Mutations in a minibinder against a CobW/HypB/UreG domain protein

The binder covers a broad surface of a bacterial CobW/HypB/UreG nucleotide-binding domain-containing protein, where helices, strands and loops present aromatic and methionine side chains among charged ones. The binder itself is a helical chain of 92 residues. All structures and binding effects here are model predictions, and experiments might show something different.

Target sequence: MGEQWEAEGEGIPVFLINGFLEVGKSSFIQFTMEQEYFQTEGNTLLLLCEDGEVEYDPIKLAAHHTTPVYMENITDFQEDKLQSLARQYKAERVLIEWNGMWNQDDLYGGPMSEEVLAKQQNREPKYHVSMPKNWFLYQVITILDGSSLKIYLSNMRSFLGQMLRHAELCIVNRCDNLSNEELVDYRRKIRAMGQNAMILLEDKNGEIPQTALPEDLPYDLGQDAITLADEDYGTWFLDCMENPERYLNKEITFSAMILKRKNMPENEFVPGRMAMTCCAEDMTFLGFICKGDKKLIAPFSTRDWAKLTAKVKLEKREEYHGIGPVLHLEKIARTGEIKEPVNF

Starting binder sequence: DYRDFRESRDRLFRLLRNLGNLSDLEDGDVLFLIMQAFRERELIQEILDETIREYGITDRDDRRALRLAIMFAFRDGDFDRLERYIERQFGR

The predicted pose of the binder on its target:
């Protein structure tokens, strides 16, 4: 991180640390500030958004050129105030210890932001939040408590969705008393809300290896051809995304909505499903790029429904910024709409 | 430039996550590159596992620090710094 910041010139990188109360956000931040890879010569502004979460050693903060500032209310996030703080402390980096009960979407946008909700409800926003334009969201890290995660997954999905949507790292600590079945289930649900996140499950001994977790798929990976039930699409999509080598050269049959982007080649489209990742307001389209004979593809338009059979390959794509699953179409036929979104 | 790539990816993921209304699918702005995040995660895990094996790293805090250092290197595009960190921290 350090000197690399100056490559962007005018902007200030923001590290956003999410999690509900007492999940270990402060410990994570202090651990990270102590590490050589995180060192910088410039000043860091640490925005503390929860009362009573101050576990920071002031000697260590000073040693790492870090100034804590308490944010008592979400409305403290105003462009002029934040820019003044950055100038006052000559900040070149911002760390935010976010309040787990504040709408994170208010910072950088999202379906649960007050601005979006007020517009949808034809009312005035109850409050306003504005981030400086040169404060760019550099990294989002979300910390969850494995011992209580079941409750939050059942009751707080909107806040979890906001925390996970942009996360690059999600640490689920305190997994000591979770069964392997629970660990697999939680990982899958977190993946559905945060497709970008690296998910770490930790117990008292450190990281629990993914290879130690059983695979509980509703279809047989030993088969060369798999026909997905409509309710199994989401499970397949997530597993294919994380473990694409398992599906290499396999034939997959499933029903999907067709997406054709305006600039896509005539021999390509994206068959997929709309998924409800956390709540009705957080819908996303889950699909892989599909190549095929343009004569087979041409009759279909965006939002048409089809049942298709395709072989999974791994290919380098600019859209994937690397290697990922690309479907090679074998058969396609019109089918009826699946009205229910994928629900994890 | 790796940083430009990351900003484009994050921007695209924000667009995908904000599509609660299907009307935006027709603008051609909808693209999800979840695969790129997956590929990066795979590379991070491979580098981590290889480094742990090469240097015999057993301490849980060292393993966490190493993972974070690799993640930040991918974010910053500064793999020379990562290599120096690994050699200084775990060399000999």
């Amino acid at each position: 991180m350090g000197e690399q910041w100056e490559a962007e010139g005018e902007g200030i990188p923001v590290f956003l640390i999410n999690g509900f109360l007492e999940v270990g956000k402060s410990s994570f931040i202090q651990f990270t500030m102590e590490q050589e890879y995180f060192q910088t010569e410039g000043n860091t502004l640490l925005l503390l958004c929860e009362d009573g979460e101050v576990e920071y050693d002031p000697i260590k903060l000073a040693a790492h050129h870090t100034t804590p500032v308490y944010m008592e209310n979400i409305t403290d996030f105003q462009e002029d105030k934040l820019q003044s703080l950055a100038r006052q402390y000559k900040a070149e980096r911002v760390l935010i210890e976010w309040n787990g009960m504040w709408n994170q979407d208010d910072l950088y946008g999202g379906p649960m932001s007050e601005e979006v909700l007020a517009k949808q409800q034809n009312r005035e926003p109850k409050y306003h939040v504005s981030m400086p334009k040169n404060w760019f969201l550099y990294q989002v890290i979300t910390i969850l408590d494995g011992s209580s995660l079941k409750i939050y997954l059942s009751n707080m999905r909107s806040f979890l969705g906001q925390m996970l949507r942009h996360a690059e790292l999600c640490i689920v600590n305190r997994c000591d008393n979770l069964s392997n079945e629970e660990l697999v289930d939680y990982r899958r649900k977190i993946r559905a809300m945060g497709q970008n996140a690296m998910i770490l499950l930790e117990d008292k001994n450190g990281e629990i290896p993914q290879t130690a977790l059983p695979e509980d798929l509703p279809y047989d990976l030993g088969q060369d051809a798999i026909t997905l039930a409509d309710e199994d699409y989401g499970t397949w999509f997530l597993d294919c995304m994380e473990n694409p080598e398992r599906y290499l050269n396999k034939e997959i049959t499933f029903s999907a909505m067709i997406l054709k982007r305006k600039n896509m080649p005539e021999n390509e489209f994206v068959p997929g499903r709309m998924a409800m990742t956390c709540c009705a307001e957080d819908m996303t389209f889950l699909g892989f790029i599909c190549k095929g004979d343009k004569k087979l593809i041409a009759p279909f338009s965006t939002r048409d429904w089809a049942k298709l059979t395709a072989k999974v390959k791994l290919e380098k794509r600019e859209e994937y910024h690397g290697i990922g699953p690309v479907l090679h179409l074998e058969k396609i036929a019109r089918t009826g709409e699946i009205k229910e979104p994928v629900n994890f | 430039d790796y940083r430009d790539f990351r900003e484009s990816r994050d921007r695209l993921f924000r667009l995908l996550r904000n599509l609660g209304n299907l009307s935006d699918l027709e603008d051609g702005d909808v693209l999800f590159l979840i695969m790129q995040a997956f590929r990066e995660r795979e590379l991070i895990q491979e580098i981590l596992d290889e480094t742990i094996r090469e240097y015999g790293i057993t301490d849980r805090d060292d393993r966490r620090a190493l993972r974070l250092a690799i993640m930040f290197a991918f974010r910053d595009g500064d793999f020379d710094r990562l290599e120096r960190y690994i050699e200084r921290q775990f060399g000999r």

Each variant is made from, and compared with, the working design, meaning the best binder so far. Mutations always refer to the binder.

The first variant combines Arg9→Leu, Phe13→Tyr, Ile44→Phe and Arg75→Val, and gives a large predicted loss of binding. Arg75, on helix 3, normally forms a salt bridge with target Glu168 and a hydrogen bond to the backbone of target Tyr138, neither of which a valine side chain can supply. Ile44 rests against target Met198, while positions 9 and 13 have no consistent partner. The variant cannot be placed reliably on the target, so blaming Val75 is only an inference. The starting design stays.

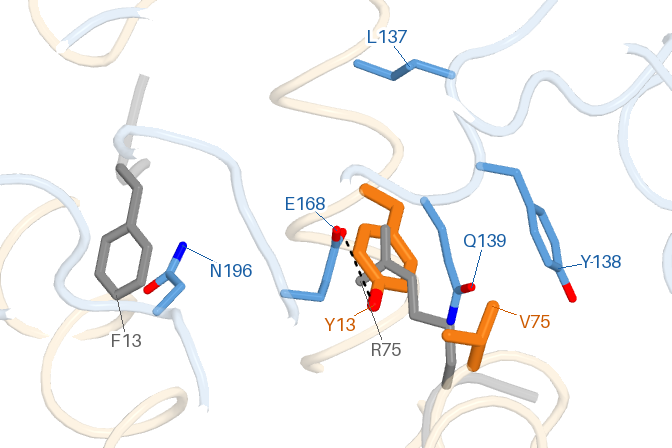
Arg75→Val and Phe13→Tyr, with old side chains in gray, new ones in orange and target residues, including Leu137, Tyr138 and Glu168, in blue. Here and below, any dashes link polar atoms that lie close in one sampled model; only those that persist from model to model count as bonds in the text.

Leu33→Ser with Arg67→Tyr is predicted to diminish binding. Arg67, on helix 3, lies across target Met198 and Leu200 and pairs with target Glu207, whereas Leu33 makes no lasting contact. Tyrosine would forfeit the charge pair and serine could destabilize helix 2, but the modelled placement is too uncertain to confirm either idea. Neither mutation is kept.

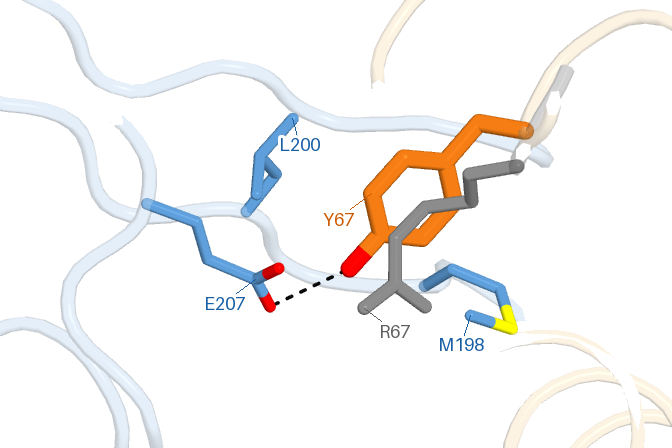
Arg67→Tyr beside target Met198, Leu200 and Glu207.

Phe32→Gln with Leu48→Arg leaves predicted binding about the same. On helix 2, position 32 exchanges a hydrophobic contact with target Val270 for hydrogen bonds with target Glu319 and His321, and Arg48 gains a salt bridge to target Glu207. Binder Met35 meanwhile loses target Phe288, so the new polar contacts may only compensate for lost packing. The pair is set aside.

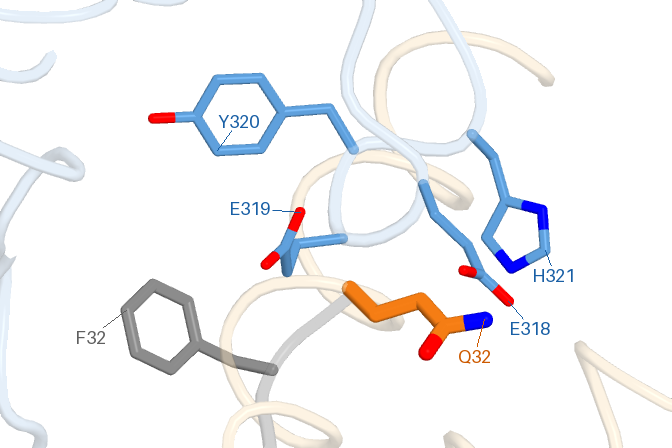
Phe32→Gln near target Glu319, Tyr320 and His321, with the old binder laid onto the new pose.

Ile44→Leu with Arg64→His is also predicted to be neutral and is not kept. Leucine covers target Met198 as isoleucine does. Histidine, on helix 3, stays against target Phe31 and replaces the salt bridge to target Glu202 with a hydrogen bond. Although the binder shifts, both residues seem to do much the same jobs as their predecessors.

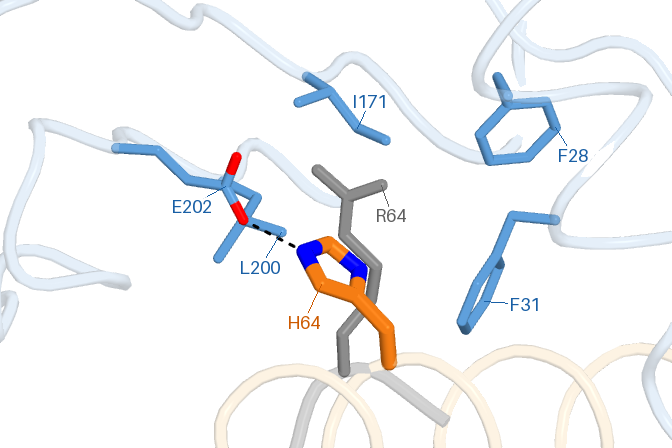
Arg64→His with target Phe31, Leu200 and Glu202.

Arg9→Ile and Phe32→Val together make little predicted difference, and the working design stands. Position 9 has no regular target partner in either form. The shorter valine gives up the contact with target Val270, which suggests that this contact contributes little in the present pose.

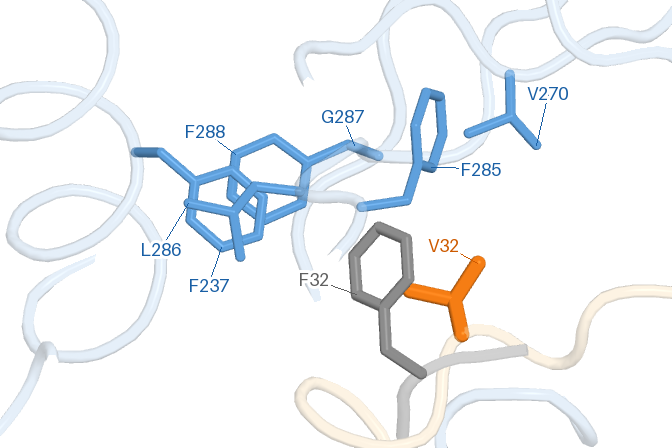
Phe32→Val near target Phe237, Val270 and Phe288.

Leu19→Arg with Phe38→Gln brings a large predicted gain. Leu19 sits in a loop without a stable contact, but arginine reaches target Asp282 to form a salt bridge, despite the like charge of target Arg165 nearby. Gln38, on helix 2, keeps phenylalanine's contacts with target Met241 and Glu242, and its amide may suit that partly charged spot better. The pose shifts, bringing binder Leu31 onto target Leu259 and drawing binder Phe72 away from target Tyr37 and Phe38. Either mutation could be responsible, and both enter the working design.

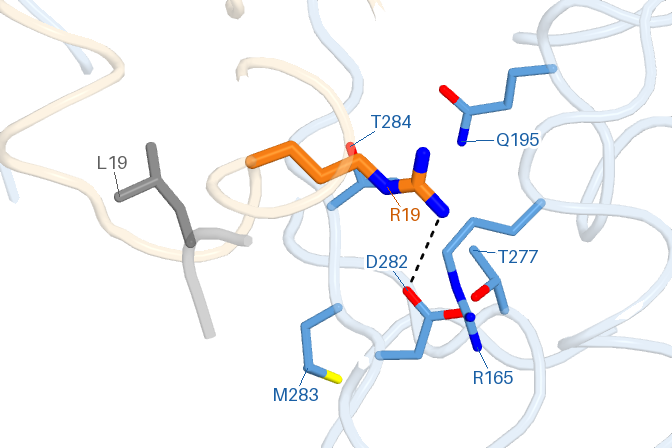
Leu19→Arg among target Arg165, Asp282 and Met283, with the old binder laid onto the new pose.

With Arg3→Asn and Phe13→Thr, predicted binding holds level. Neither the N-terminal loop position nor the helix 1 position engages the target consistently, before or after, which probably explains the indifference. Neither change is retained.

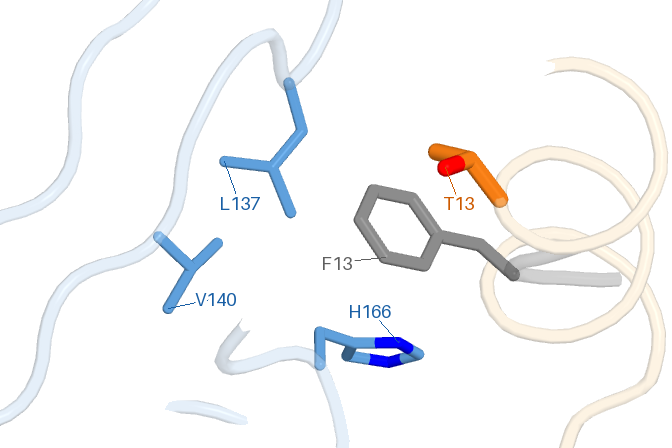
Phe13→Thr near target Leu137, Val140 and His166.

Glu42→Arg with Ala65→Leu produces a predicted loss and is dropped. Glu42 only grazes the target, whereas arginine pairs with target Glu245. Leucine, on helix 3, adds target Phe38 to alanine's contacts with target Phe31 and Gln35. However, binder Arg64 loses target Phe31 and binder Leu68 loses target Tyr37. Disturbed neighbours may outweigh the additions, though the cost cannot be assigned to either mutation.

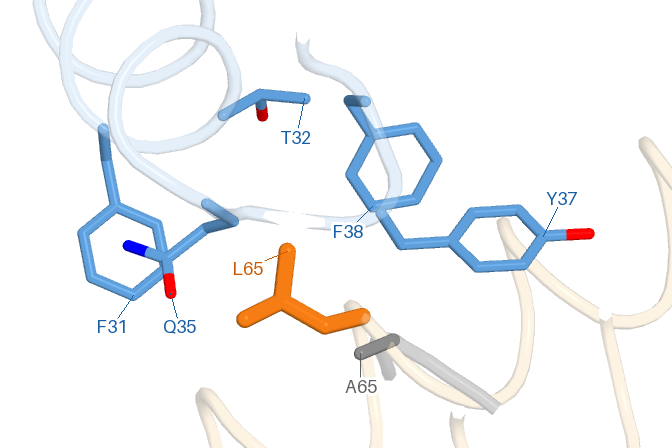
Ala65→Leu with target Phe31, Gln35, Tyr37 and Phe38.

Gln38→Met with Arg81→Pro is predicted to diminish binding sharply. Methionine fails to hold glutamine's contacts with target Met241 and Glu242, and the binder moves, pulling its Leu31 off target Leu259 and Phe285. Arg81 has only marginal contact with target Tyr37 and Gln39, and proline has none that persists. Proline also lacks a backbone hydrogen bond donor and may distort helix 4. Both mutations are discarded.

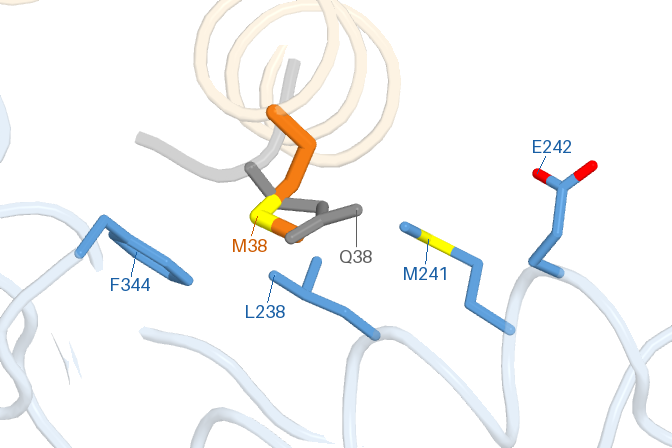
Gln38→Met near target Leu238, Met241 and Glu242.

Arg39→Tyr and Arg64→Tyr yield no appreciable predicted change. Tyr39 adds target His321 to arginine's contact with target Gly322. Tyr64 spreads over target Phe31, Ile171 and Leu200, with a hydrogen bond replacing the salt bridge to target Glu202. The accompanying shift strips contacts from binder Leu31, perhaps cancelling the benefit, and the tyrosines are not adopted.

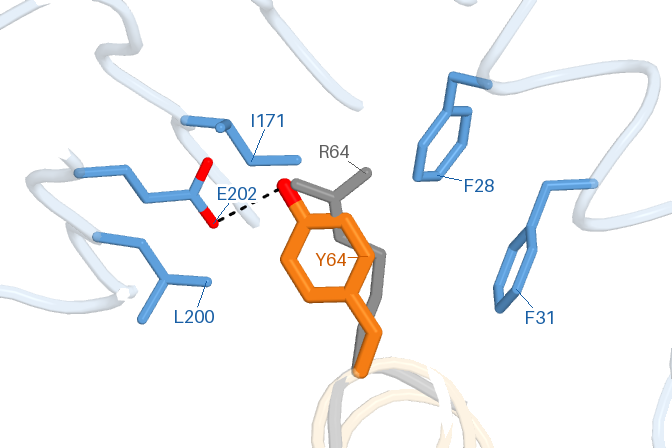
Arg64→Tyr among target Phe31, Ile171, Leu200 and Glu202.

Leu25→Glu with Arg64→Leu is predicted to boost binding. Near the start of helix 2, Leu25 leans on target Phe285, while glutamate instead forms a salt bridge with target Arg261 and a hydrogen bond to the backbone of target Lys262. An acid is a natural match for this basic loop. Leu64 keeps target Phe31 but surrenders the pairing with target Glu202, and a shift in pose brings binder Arg17 to target Tyr108. Both mutations are carried forward.

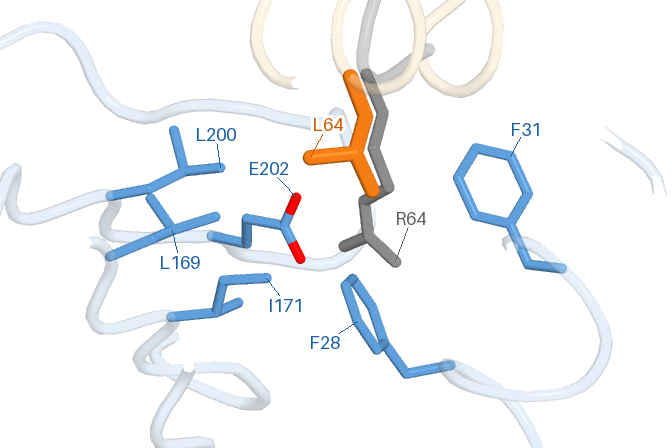
Arg64→Leu with target Phe28, Phe31 and Glu202.

Phe32→Leu with Gln89→Tyr is about even in predicted binding and is not kept. Leucine retains target Ile289, Glu319 and Tyr320 but loses the ring's contacts with target Arg261 and Val270. On helix 4, tyrosine turns a glancing approach to target Glu36 into a hydrogen bond. That addition may balance thinner packing around binder positions 31 and 32.

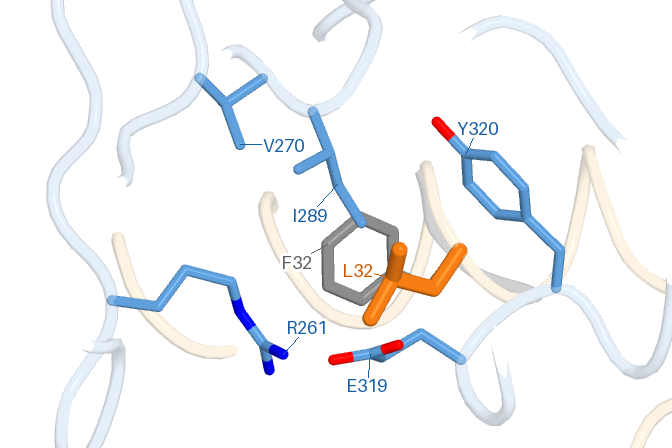
Phe32→Leu among target Arg261, Val270, Ile289 and Tyr320.

Leu16→Ser with Leu64→Arg has little predicted effect, leaving the working design as it is. Serine keeps target Arg165 but loses target His166, and arginine restores the salt bridge to target Glu202. This hints that Glu25 matters more than Leu64 in their joint gain, although the serine prevents a clean comparison.

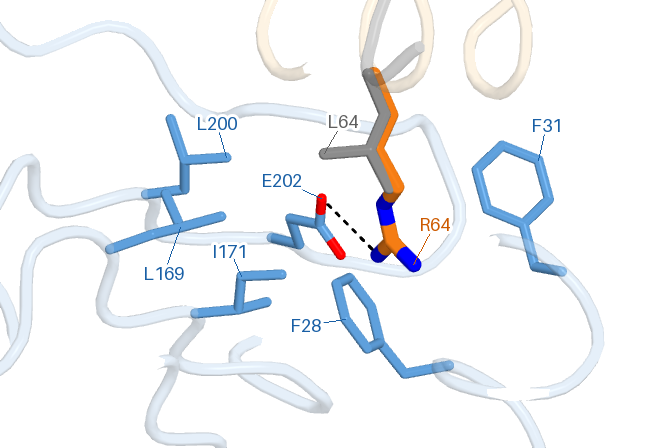
Leu64→Arg beside target Phe31, Leu200 and Glu202.

Phe13→Arg with Gln36→Phe gives neither a predicted gain nor a loss. Arginine keeps the ring's contacts with target Leu137 and His166, leaves target Tyr108, and adds polar links to the Leu137 backbone and target Glu168. Phe36 remains against target His321 but cannot make glutamine's hydrogen bond to the backbone of target Glu319. The effects may offset each other, and the variant is passed over.

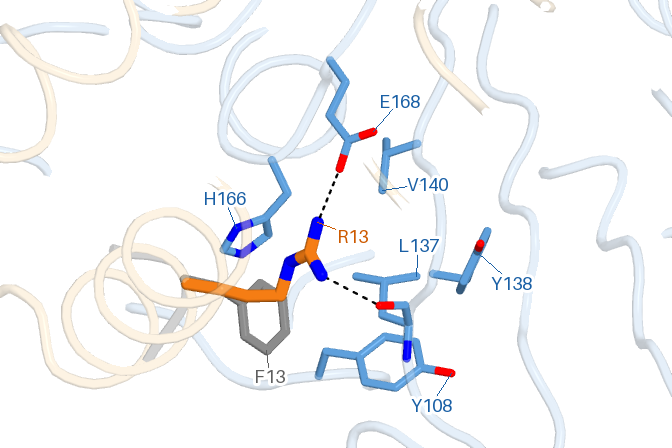
Phe13→Arg with target Tyr108, Leu137, His166 and Glu168.

Leu16→Met and Asp24→Glu leave predicted binding essentially unchanged and are not retained. Methionine still touches target Arg165, though no longer target His166. Either acid at position 24 lies against target Thr302 and pairs with target Arg303, so side-chain length seems unimportant there.

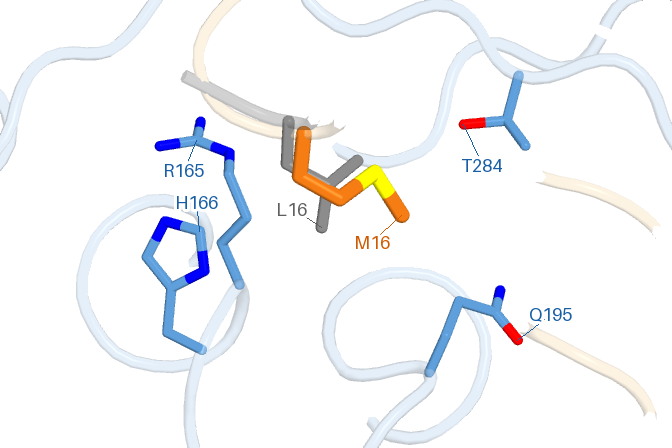
Leu16→Met near target Arg165, His166 and Gln195.

Asp27→Glu with Tyr85→Arg is likewise neutral in the prediction. Position 27 trades packing against target Phe285 for a hydrogen bond to its backbone. On helix 4, position 85 gives up target Tyr37 and gains a salt bridge with target Glu36. These look like even exchanges, and the working design is unaltered.

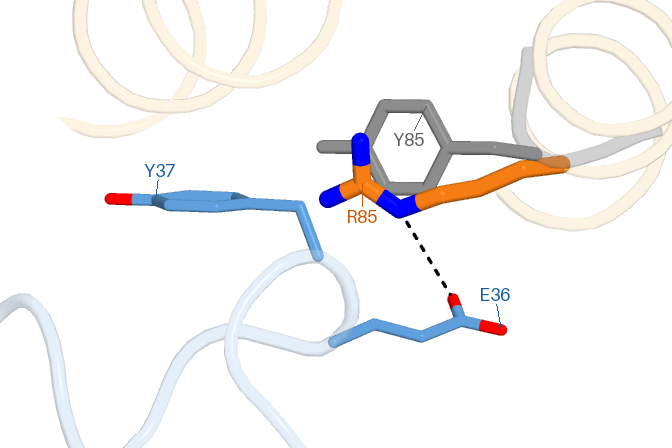
Tyr85→Arg beside target Glu36 and Tyr37.

Combining Phe13→Arg, Asp27→Gln, Ala65→Leu and Phe72→Gln gives a predicted gain, and all four are kept. Arg13 adds a hydrogen bond to the backbone of target Leu137. Gln27 bonds to the backbone of target Met283 and Phe285, where aspartate simply rests against the latter. Leu65 extends beyond alanine's contact with target Gln35 to target Phe31 and Tyr37. Phe72, by now back among target Phe15, Tyr37 and Phe38, becomes a glutamine that hardly reaches the surface. Arg13 and Leu65 appear earlier in a neutral and a losing pair respectively, so the benefit may come from the glutamines or from the combination.

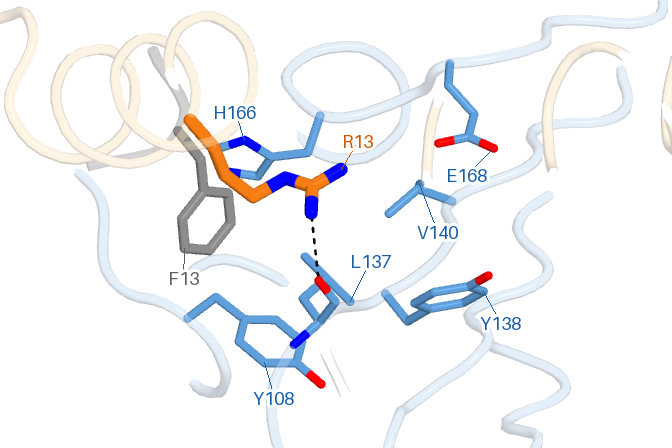
Phe13→Arg near target Tyr108, Leu137, Tyr138 and His166.

This variant is the best overall, with a large predicted gain over the start and a confidently modelled interface. It carries Phe13→Arg, Leu19→Arg, Leu25→Glu, Asp27→Gln, Phe38→Gln, Arg64→Leu, Ala65→Leu and Phe72→Gln.

Final binder sequence: DYRDFRESRDRLRRLLRNRGNLSDEEQGDVLFLIMQAQRERELIQEILDETIREYGITDRDDRLLLRLAIMQAFRDGDFDRLERYIERQFGR

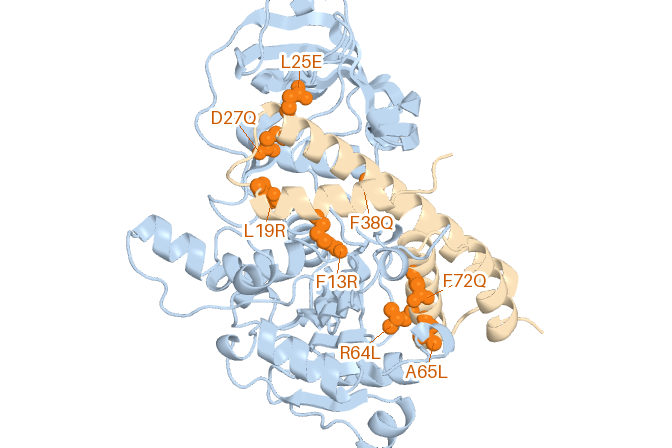
The whole final complex, with the target in pale blue, the binder in pale orange and side chains that differ from the start as orange spheres.

Against this target, the predictions favor hydrophobic helix faces bordered by well-matched polar groups. On binder helix 2, Leu31, Phe32 and Met35 cover the target patch around Phe237, Phe285, Phe288 and Tyr320. On helix 3, Leu65 and Leu68 meet the target's Phe28, Phe31 and Tyr37. Binder Arg67 and Arg75 pair with target Glu207 and Glu168.

The predicted gains come with arginine at binder position 19, which ends up hydrogen bonded to target Gln195, Thr277 and Thr284, and an acid at 25 facing target Arg261. They also come with glutamine at 38 beside target Met241 and Glu242, and with donors at 13 and 27 that reach the target's backbone. All arrive in combinations, so their individual shares remain uncertain. Binder positions 16, 32 and 64 tolerate varied side chains, and 72 need not be aromatic.

The predictions argue against variants that remove Arg67 or Arg75, put proline in helix 4 while replacing Gln38, or add local contacts at the expense of neighbouring packing.